# Fitting a nanobody to a DUF1292 protein

A surface that mixes greasy and charged side chains poses a double problem: a binder must cover the hydrocarbon without stranding a charge away from water. Such a site spans the strands and a helix of our target, a DUF1292 domain-containing protein from Candidatus Onthousia. Nothing here is measured in a lab; every structure and outcome is computed.

Target sequence: MDDTKFKIEVDGEIKEAEMLKTVSLDGENYAIYAIDKGDETSDILASRVVKDNDGKDTLVDLETDEERNKIKDIVNAMFS

Starting nanobody: EVQLVESGGGLVQAGGSLRLSCVASGITISNHLLAWYRQPPGNERDWVATIVRSHRYYADSVKGRFTVSRDNAKNTLYLQMNSLEPEDTATYYCWDYDNNIWGQGTLVTVSS

Numbering runs sequentially along each chain and follows no antibody scheme. Mutations are always in the binder, and each variant is compared with the parent sequence, the best design up to that point.

## 1. p.Leu33Phe + p.His55Asn

In CDR1, Leu33 rests against target Lys21, Met78 and Phe79. In CDR2, His55 hydrogen-bonds to target Glu18 and lies against it and Leu20. With these mutations, the predicted hold on the target loosens sharply.

No reliable bound arrangement emerges. Phenylalanine may crowd its neighbours, or asparagine may cover too little, but the two cannot be separated.

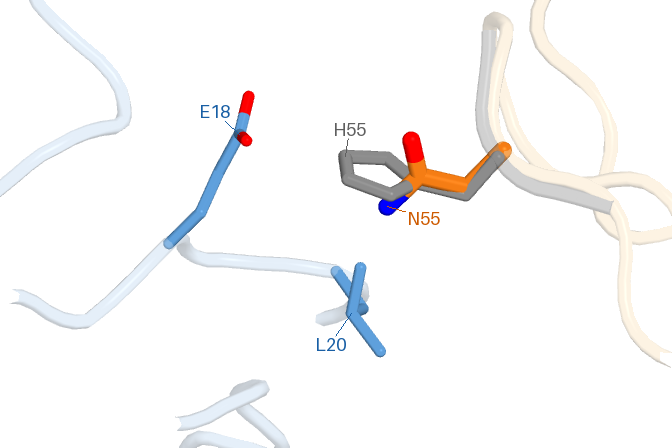
p.His55Asn, overlaid on the parent's pose near target Glu18 and Leu20, with the old side chain gray, the new one orange and target residues blue. These views use one predicted model apiece and draw its polar contacts as dashes; a bond that most other predictions lack is treated as absent in the text.

## 2. p.Tyr97Trp

CDR3's Tyr97 lies against target Lys21 and Met78. Compared with the parent sequence, p.Tyr97Trp is predicted to enhance affinity.

Tryptophan keeps those contacts and reaches target Val23, so its broader ring probably covers more nonpolar surface. Binder Asn31 gains a backbone hydrogen bond to target Lys21 and binder Tyr57 bonds to target Ser42, while His55 loses its packing against Glu18. This variant becomes the parent.

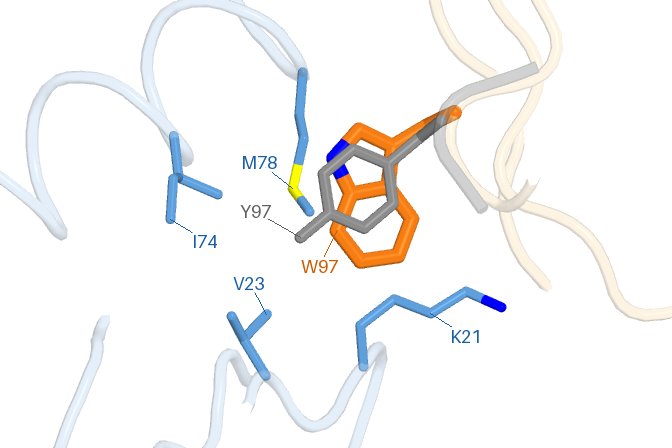
p.Tyr97Trp beside target Lys21, Val23, Ile74 and Met78.

## 3. p.Leu33Thr + p.Asp98Glu

Leu33 touches target Lys21, Met78 and Phe79, and CDR3's Asp98 forms a salt bridge with that lysine. The binder carrying both mutations is expected to bind far less well than its parent.

Its placement is too uncertain to read contacts. Threonine offers less hydrocarbon and glutamate moves the charge outward; either could matter.

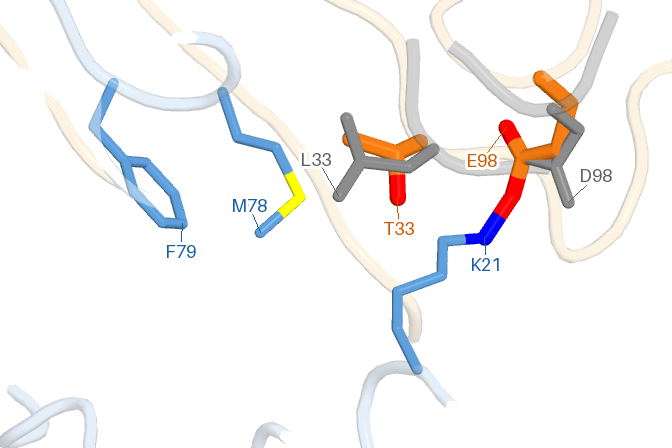
p.Leu33Thr + p.Asp98Glu near target Lys21, Met78 and Phe79.

## 4. p.Val52Ile + p.Trp95Tyr

CDR2's Val52 touches target Leu20 and Phe79, while CDR3's Trp95 covers target Ala77. With this pair, modelled binding weakens greatly.

Ile52 keeps only Leu20, and Tyr95 finds no lasting partner. Packing against target Glu18 also passes from binder Arg53 to His55. Both substitutions look conservative, yet each position loses a nonpolar contact, suggesting that exact shape matters.

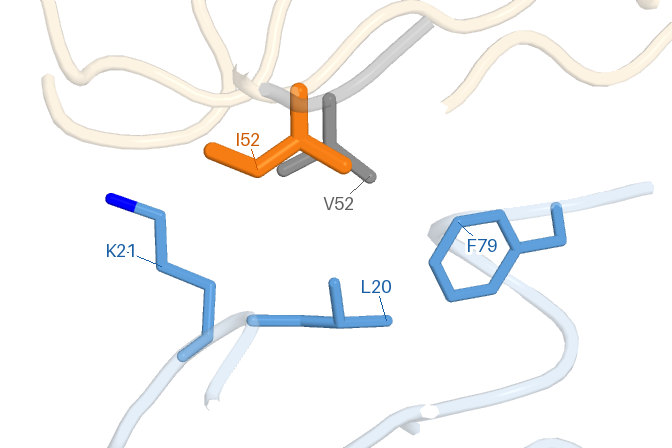
p.Val52Ile beside target Leu20, Lys21 and Phe79.

## 5. p.Asp98Ser

Asp98 pairs with the positive charge of target Lys21. With p.Asp98Ser, the computed grip loosens drastically.

The binder has no dependable docked position. Neutral serine cannot form a salt bridge, which suggests that this charge pair anchors the interface.

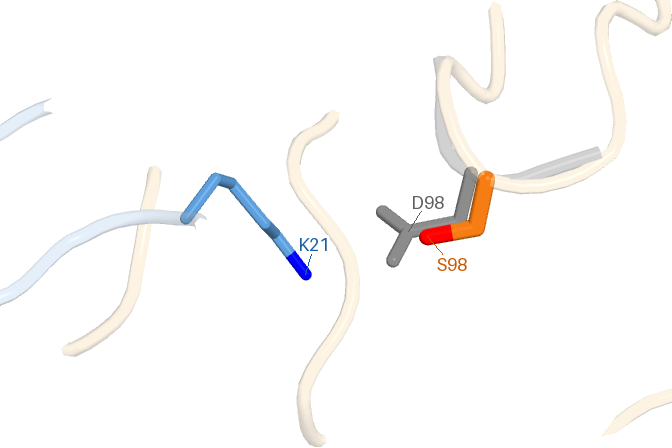
p.Asp98Ser, overlaid on the parent's pose beside target Lys21.

## 6. p.Asp98Glu

Here Asp98, the partner of target Lys21, grows by one methylene and keeps its charge. Relative to the parent, p.Asp98Glu is predicted to reduce affinity greatly.

The salt bridge survives, so the contacts do not explain the loss. Perhaps the longer, more flexible side chain costs more to hold in place. This mutation alone could account for variant 3.

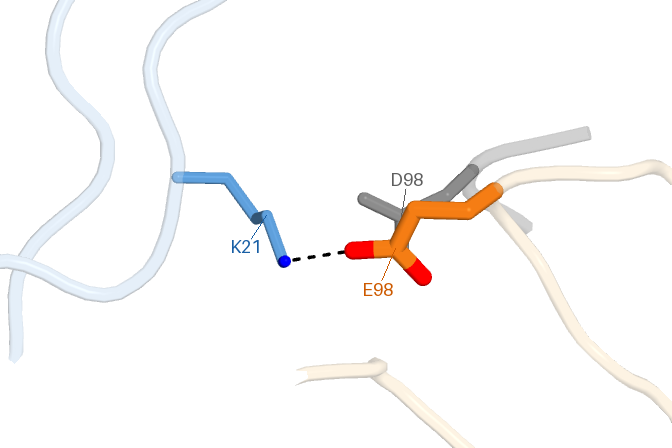
p.Asp98Glu beside target Lys21.

## 7. p.His55Arg + p.Asp98Trp

His55 hydrogen-bonds to target Glu18 and touches Leu20; Asp98 bridges to target Lys21. In the prediction, this variant falls far short of its parent in binding.

No credible complex forms. Given variants 5 and 6, losing the aspartate is the likely cause, leaving the arginine's effect unknown.

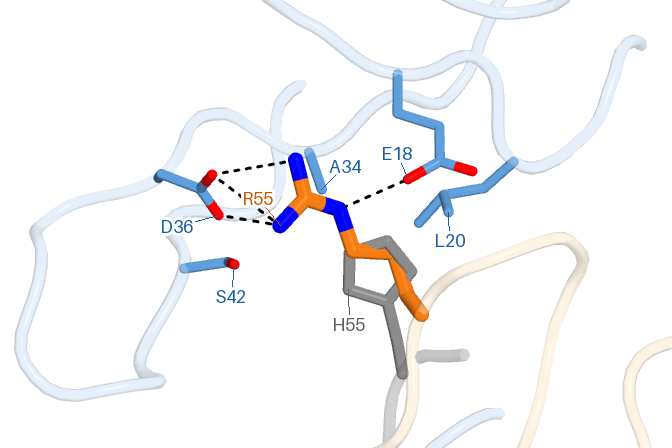
p.His55Arg among target Glu18, Leu20, Ala34, Asp36 and Ser42.

## 8. p.Asn31Ile + p.Tyr57Lys

CDR1's Asn31 makes a backbone hydrogen bond to target Lys21. CDR2's Tyr57 bonds to target Ser42 and lies against Ile44 and Phe79. With these mutations, predicted binding weakens severely.

Ile31 keeps the backbone bond, but Lys57 retains only Phe79. Binder Leu33 loses target Lys21, and binder Arg53 gives up its bond to the target's Met19 backbone while gaining Leu20. A flexible, charged chain probably replaces the ring poorly, though Ile31 may contribute.

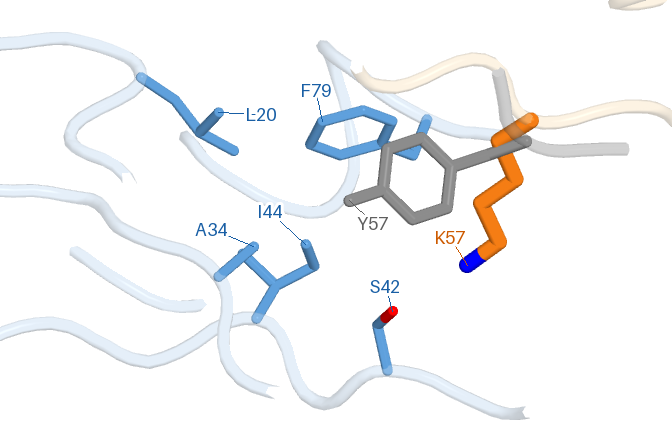
p.Tyr57Lys among target Leu20, Ala34, Ser42, Ile44 and Phe79.

## 9. p.Asn31Lys + p.His55Arg

Asn31 bonds through the backbone to target Lys21, and His55 meets target Glu18 and Leu20. With this pair, the modelled hold tightens.

Lys31 keeps the backbone bond. Arg55 leaves Leu20, lies against target Glu18 and Ala34, and forms salt bridges with Glu18 and Asp36. Its long, positive side chain plausibly suits this acidic patch, although neither mutation is tested alone. Both carry forward.

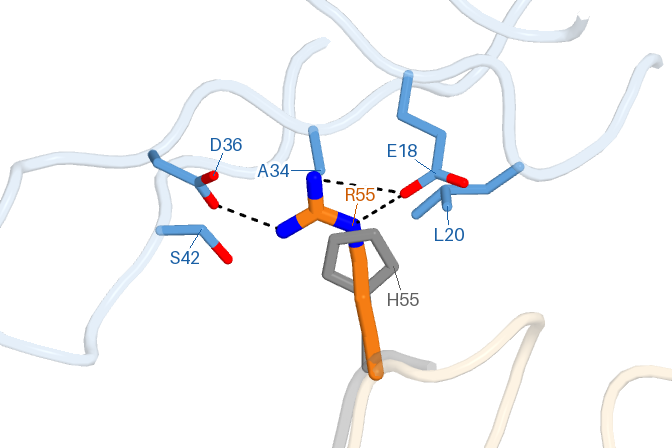
p.His55Arg among target Glu18, Leu20, Ala34, Asp36 and Ser42.

## 10. p.Lys31Leu + p.Tyr57Asp

Lys31 has the backbone bond to target Lys21, while Tyr57 spans target Ser42, Ile44 and Phe79. Against the parent, these mutations are predicted to reduce affinity steeply.

Leu31 preserves its bond, but Asp57 touches only Phe79. Binder Arg55 shifts its packing from target Glu18 toward Leu20 and Ile44, and framework Trp47 loses its bond to the target's Met78 backbone. As in variant 8, a charge probably sits badly on this greasy patch, though position 31 again changes too.

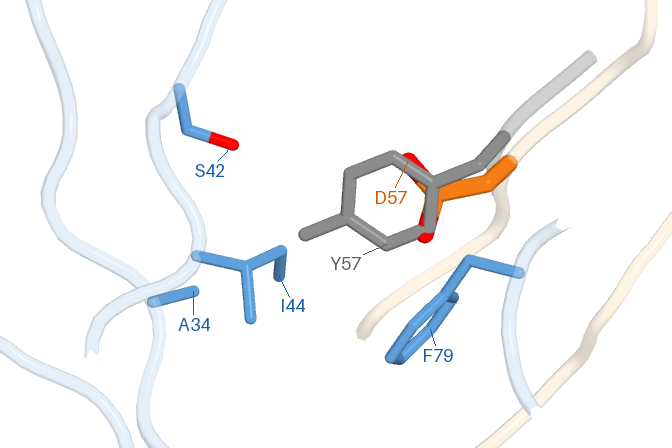
p.Tyr57Asp near target Ala34, Ser42, Ile44 and Phe79.

## 11. p.His32Tyr + p.Asp98Asn

CDR1's His32 only grazes target Lys21, the salt-bridge partner of Asp98. The binder carrying both mutations is expected to bind much worse than its parent.

The prediction cannot place it with confidence. Asparagine has roughly aspartate's shape without its charge, so position 98 may need both; the tyrosine's share is unknown.

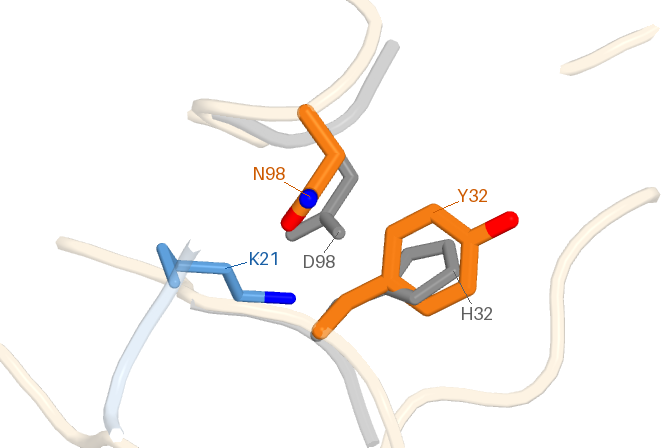
p.His32Tyr + p.Asp98Asn, overlaid on the parent's pose near target Lys21.

## 12. p.Lys31Trp

Lys31 engages target Lys21 through a backbone hydrogen bond. With p.Lys31Trp, computed binding holds about steady.

The bond persists, presumably because it does not rely on this side chain. Such tolerance hints that Arg55 drives the gain in variant 9. The parent keeps Lys31.

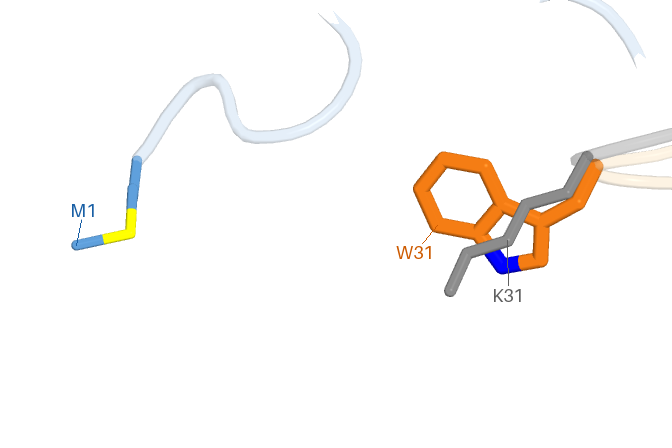
p.Lys31Trp with target Met1.

## 13. p.His32Asn + p.Arg53Asn

His32 brushes target Lys21. CDR2's Arg53 lies against target Thr4 and Glu18 and hydrogen-bonds to the Met19 backbone. With these mutations, the predicted hold tightens.

Asn32 remains peripheral. Asn53 gives up Thr4, keeps the other contacts and adds a hydrogen bond to Glu18. A compact amide may fit this strand more neatly, though the credit belongs to the pair. This variant becomes the parent.

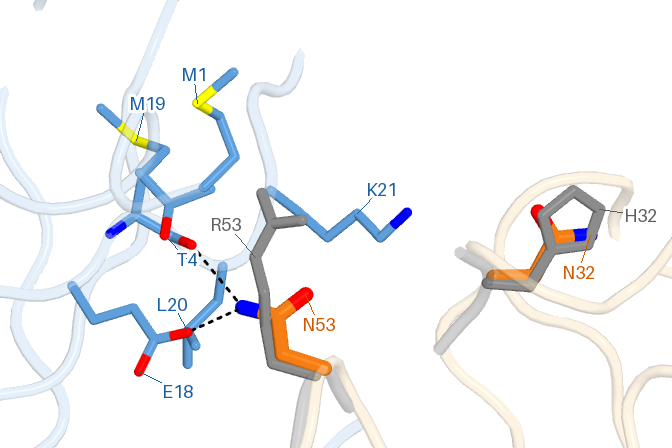
p.His32Asn + p.Arg53Asn with target Met1, Thr4 and Glu18 through Lys21.

## 14. p.Arg55Leu + p.Tyr57Phe

Arg55 bridges to target Glu18 and Asp36, and Tyr57 bonds to target Ser42 while covering Ile44 and Phe79. Compared with the parent, this pair is predicted to reduce affinity markedly.

Both new residues gain target Leu20, but the salt bridges and the Ser42 bond vanish. Among other shifts, binder Trp47 loses its bond to target Met78, and binder Val52 loses target Phe79. Extra nonpolar contact apparently cannot replace the polar partnerships.

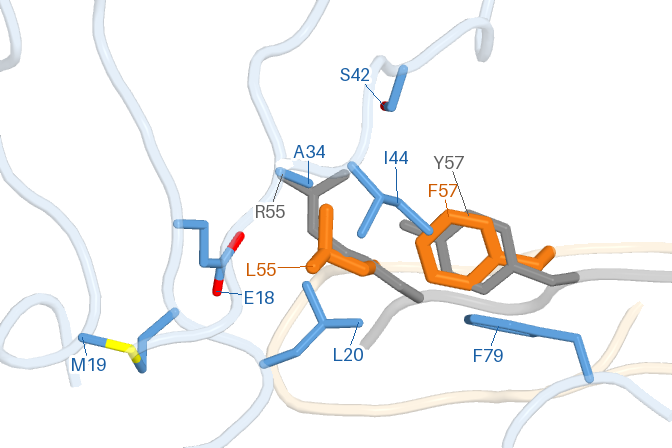
p.Arg55Leu + p.Tyr57Phe near target Glu18, Leu20, Ala34, Ser42, Ile44 and Phe79.

## 15. p.Lys31Arg + p.Asn32Leu

Lys31 makes its backbone bond to target Lys21, which Asn32 scarcely reaches. This variant is modelled to bind less well than its parent.

The contacts are unchanged and offer no explanation. Leucine might be left exposed to water or disturb the loop.

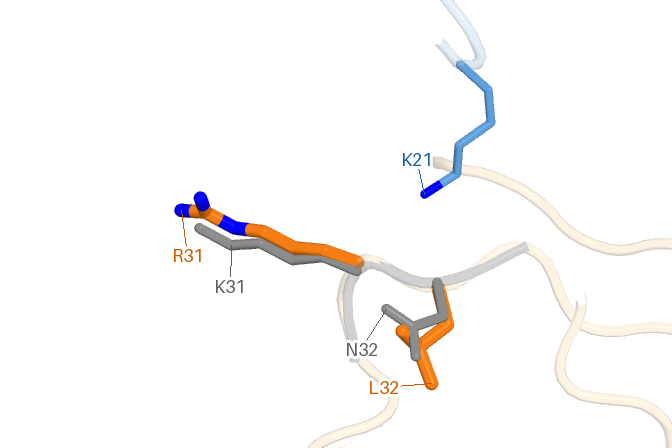
p.Lys31Arg + p.Asn32Leu near target Lys21.

## 16. p.Asn32Ser + p.Thr50Asn

Asn32 skims target Lys21, while CDR2's Thr50 hydrogen-bonds to the target's Met78 backbone and touches Phe79. With these mutations, predicted binding weakens sharply.

No trustworthy pose remains. Thr50 is the likelier source, since asparagine lacks its methyl group and repositions the hydrogen-bond donor, but neither mutation is isolated.

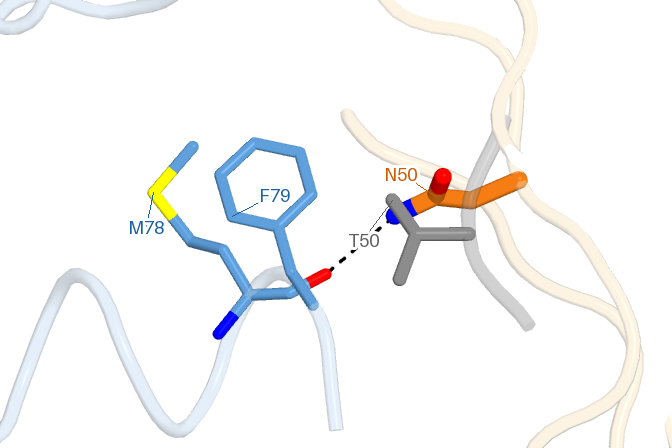
p.Thr50Asn beside target Met78 and Phe79.

## What this target wants

The best design is variant 13, which carries p.Asn31Lys + p.His32Asn + p.Arg53Asn + p.His55Arg + p.Tyr97Trp. It is predicted to bind far better than the starting nanobody, with a confidently modelled interface.

Final sequence: EVQLVESGGGLVQAGGSLRLSCVASGITISKNLLAWYRQPPGNERDWVATIVNSRRYYADSVKGRFTVSRDNAKNTLYLQMNSLEPEDTATYYCWDWDNNIWGQGTLVTVSS

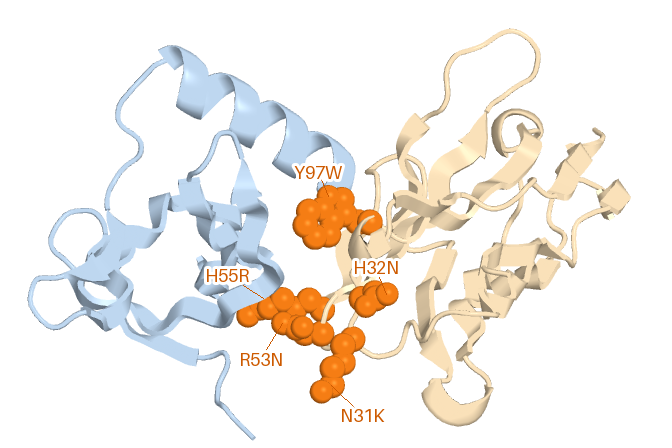
The whole final complex, with the target pale blue, the binder pale orange and side chains that differ from the start as orange spheres.

The clearest predicted preferences lie in CDR3: a short, negative Asp98 facing target Lys21, and a broad Trp97 over target Lys21, Val23 and Met78. On evidence from paired mutations, the predictions also favor a positive Arg55 between target Glu18 and Asp36, a compact polar Asn53 by target Glu18 and Met19, and Tyr57, whose ring and hydroxyl serve target Ile44, Phe79 and Ser42.

Binder Leu33, Val52 and Trp95 supply nonpolar packing, while Thr50 and the unmutated framework residues Tyr37 and Trp47 hydrogen-bond to the backbone of the target's helix. Position 31 appears tolerant, and position 32 does best in a design with a small amide.

The predictions argue against neutralizing or lengthening Asp98, putting a charge at position 57, trading CDR2's polar contacts for hydrocarbon, or assuming that a similar side chain will fit the packed positions.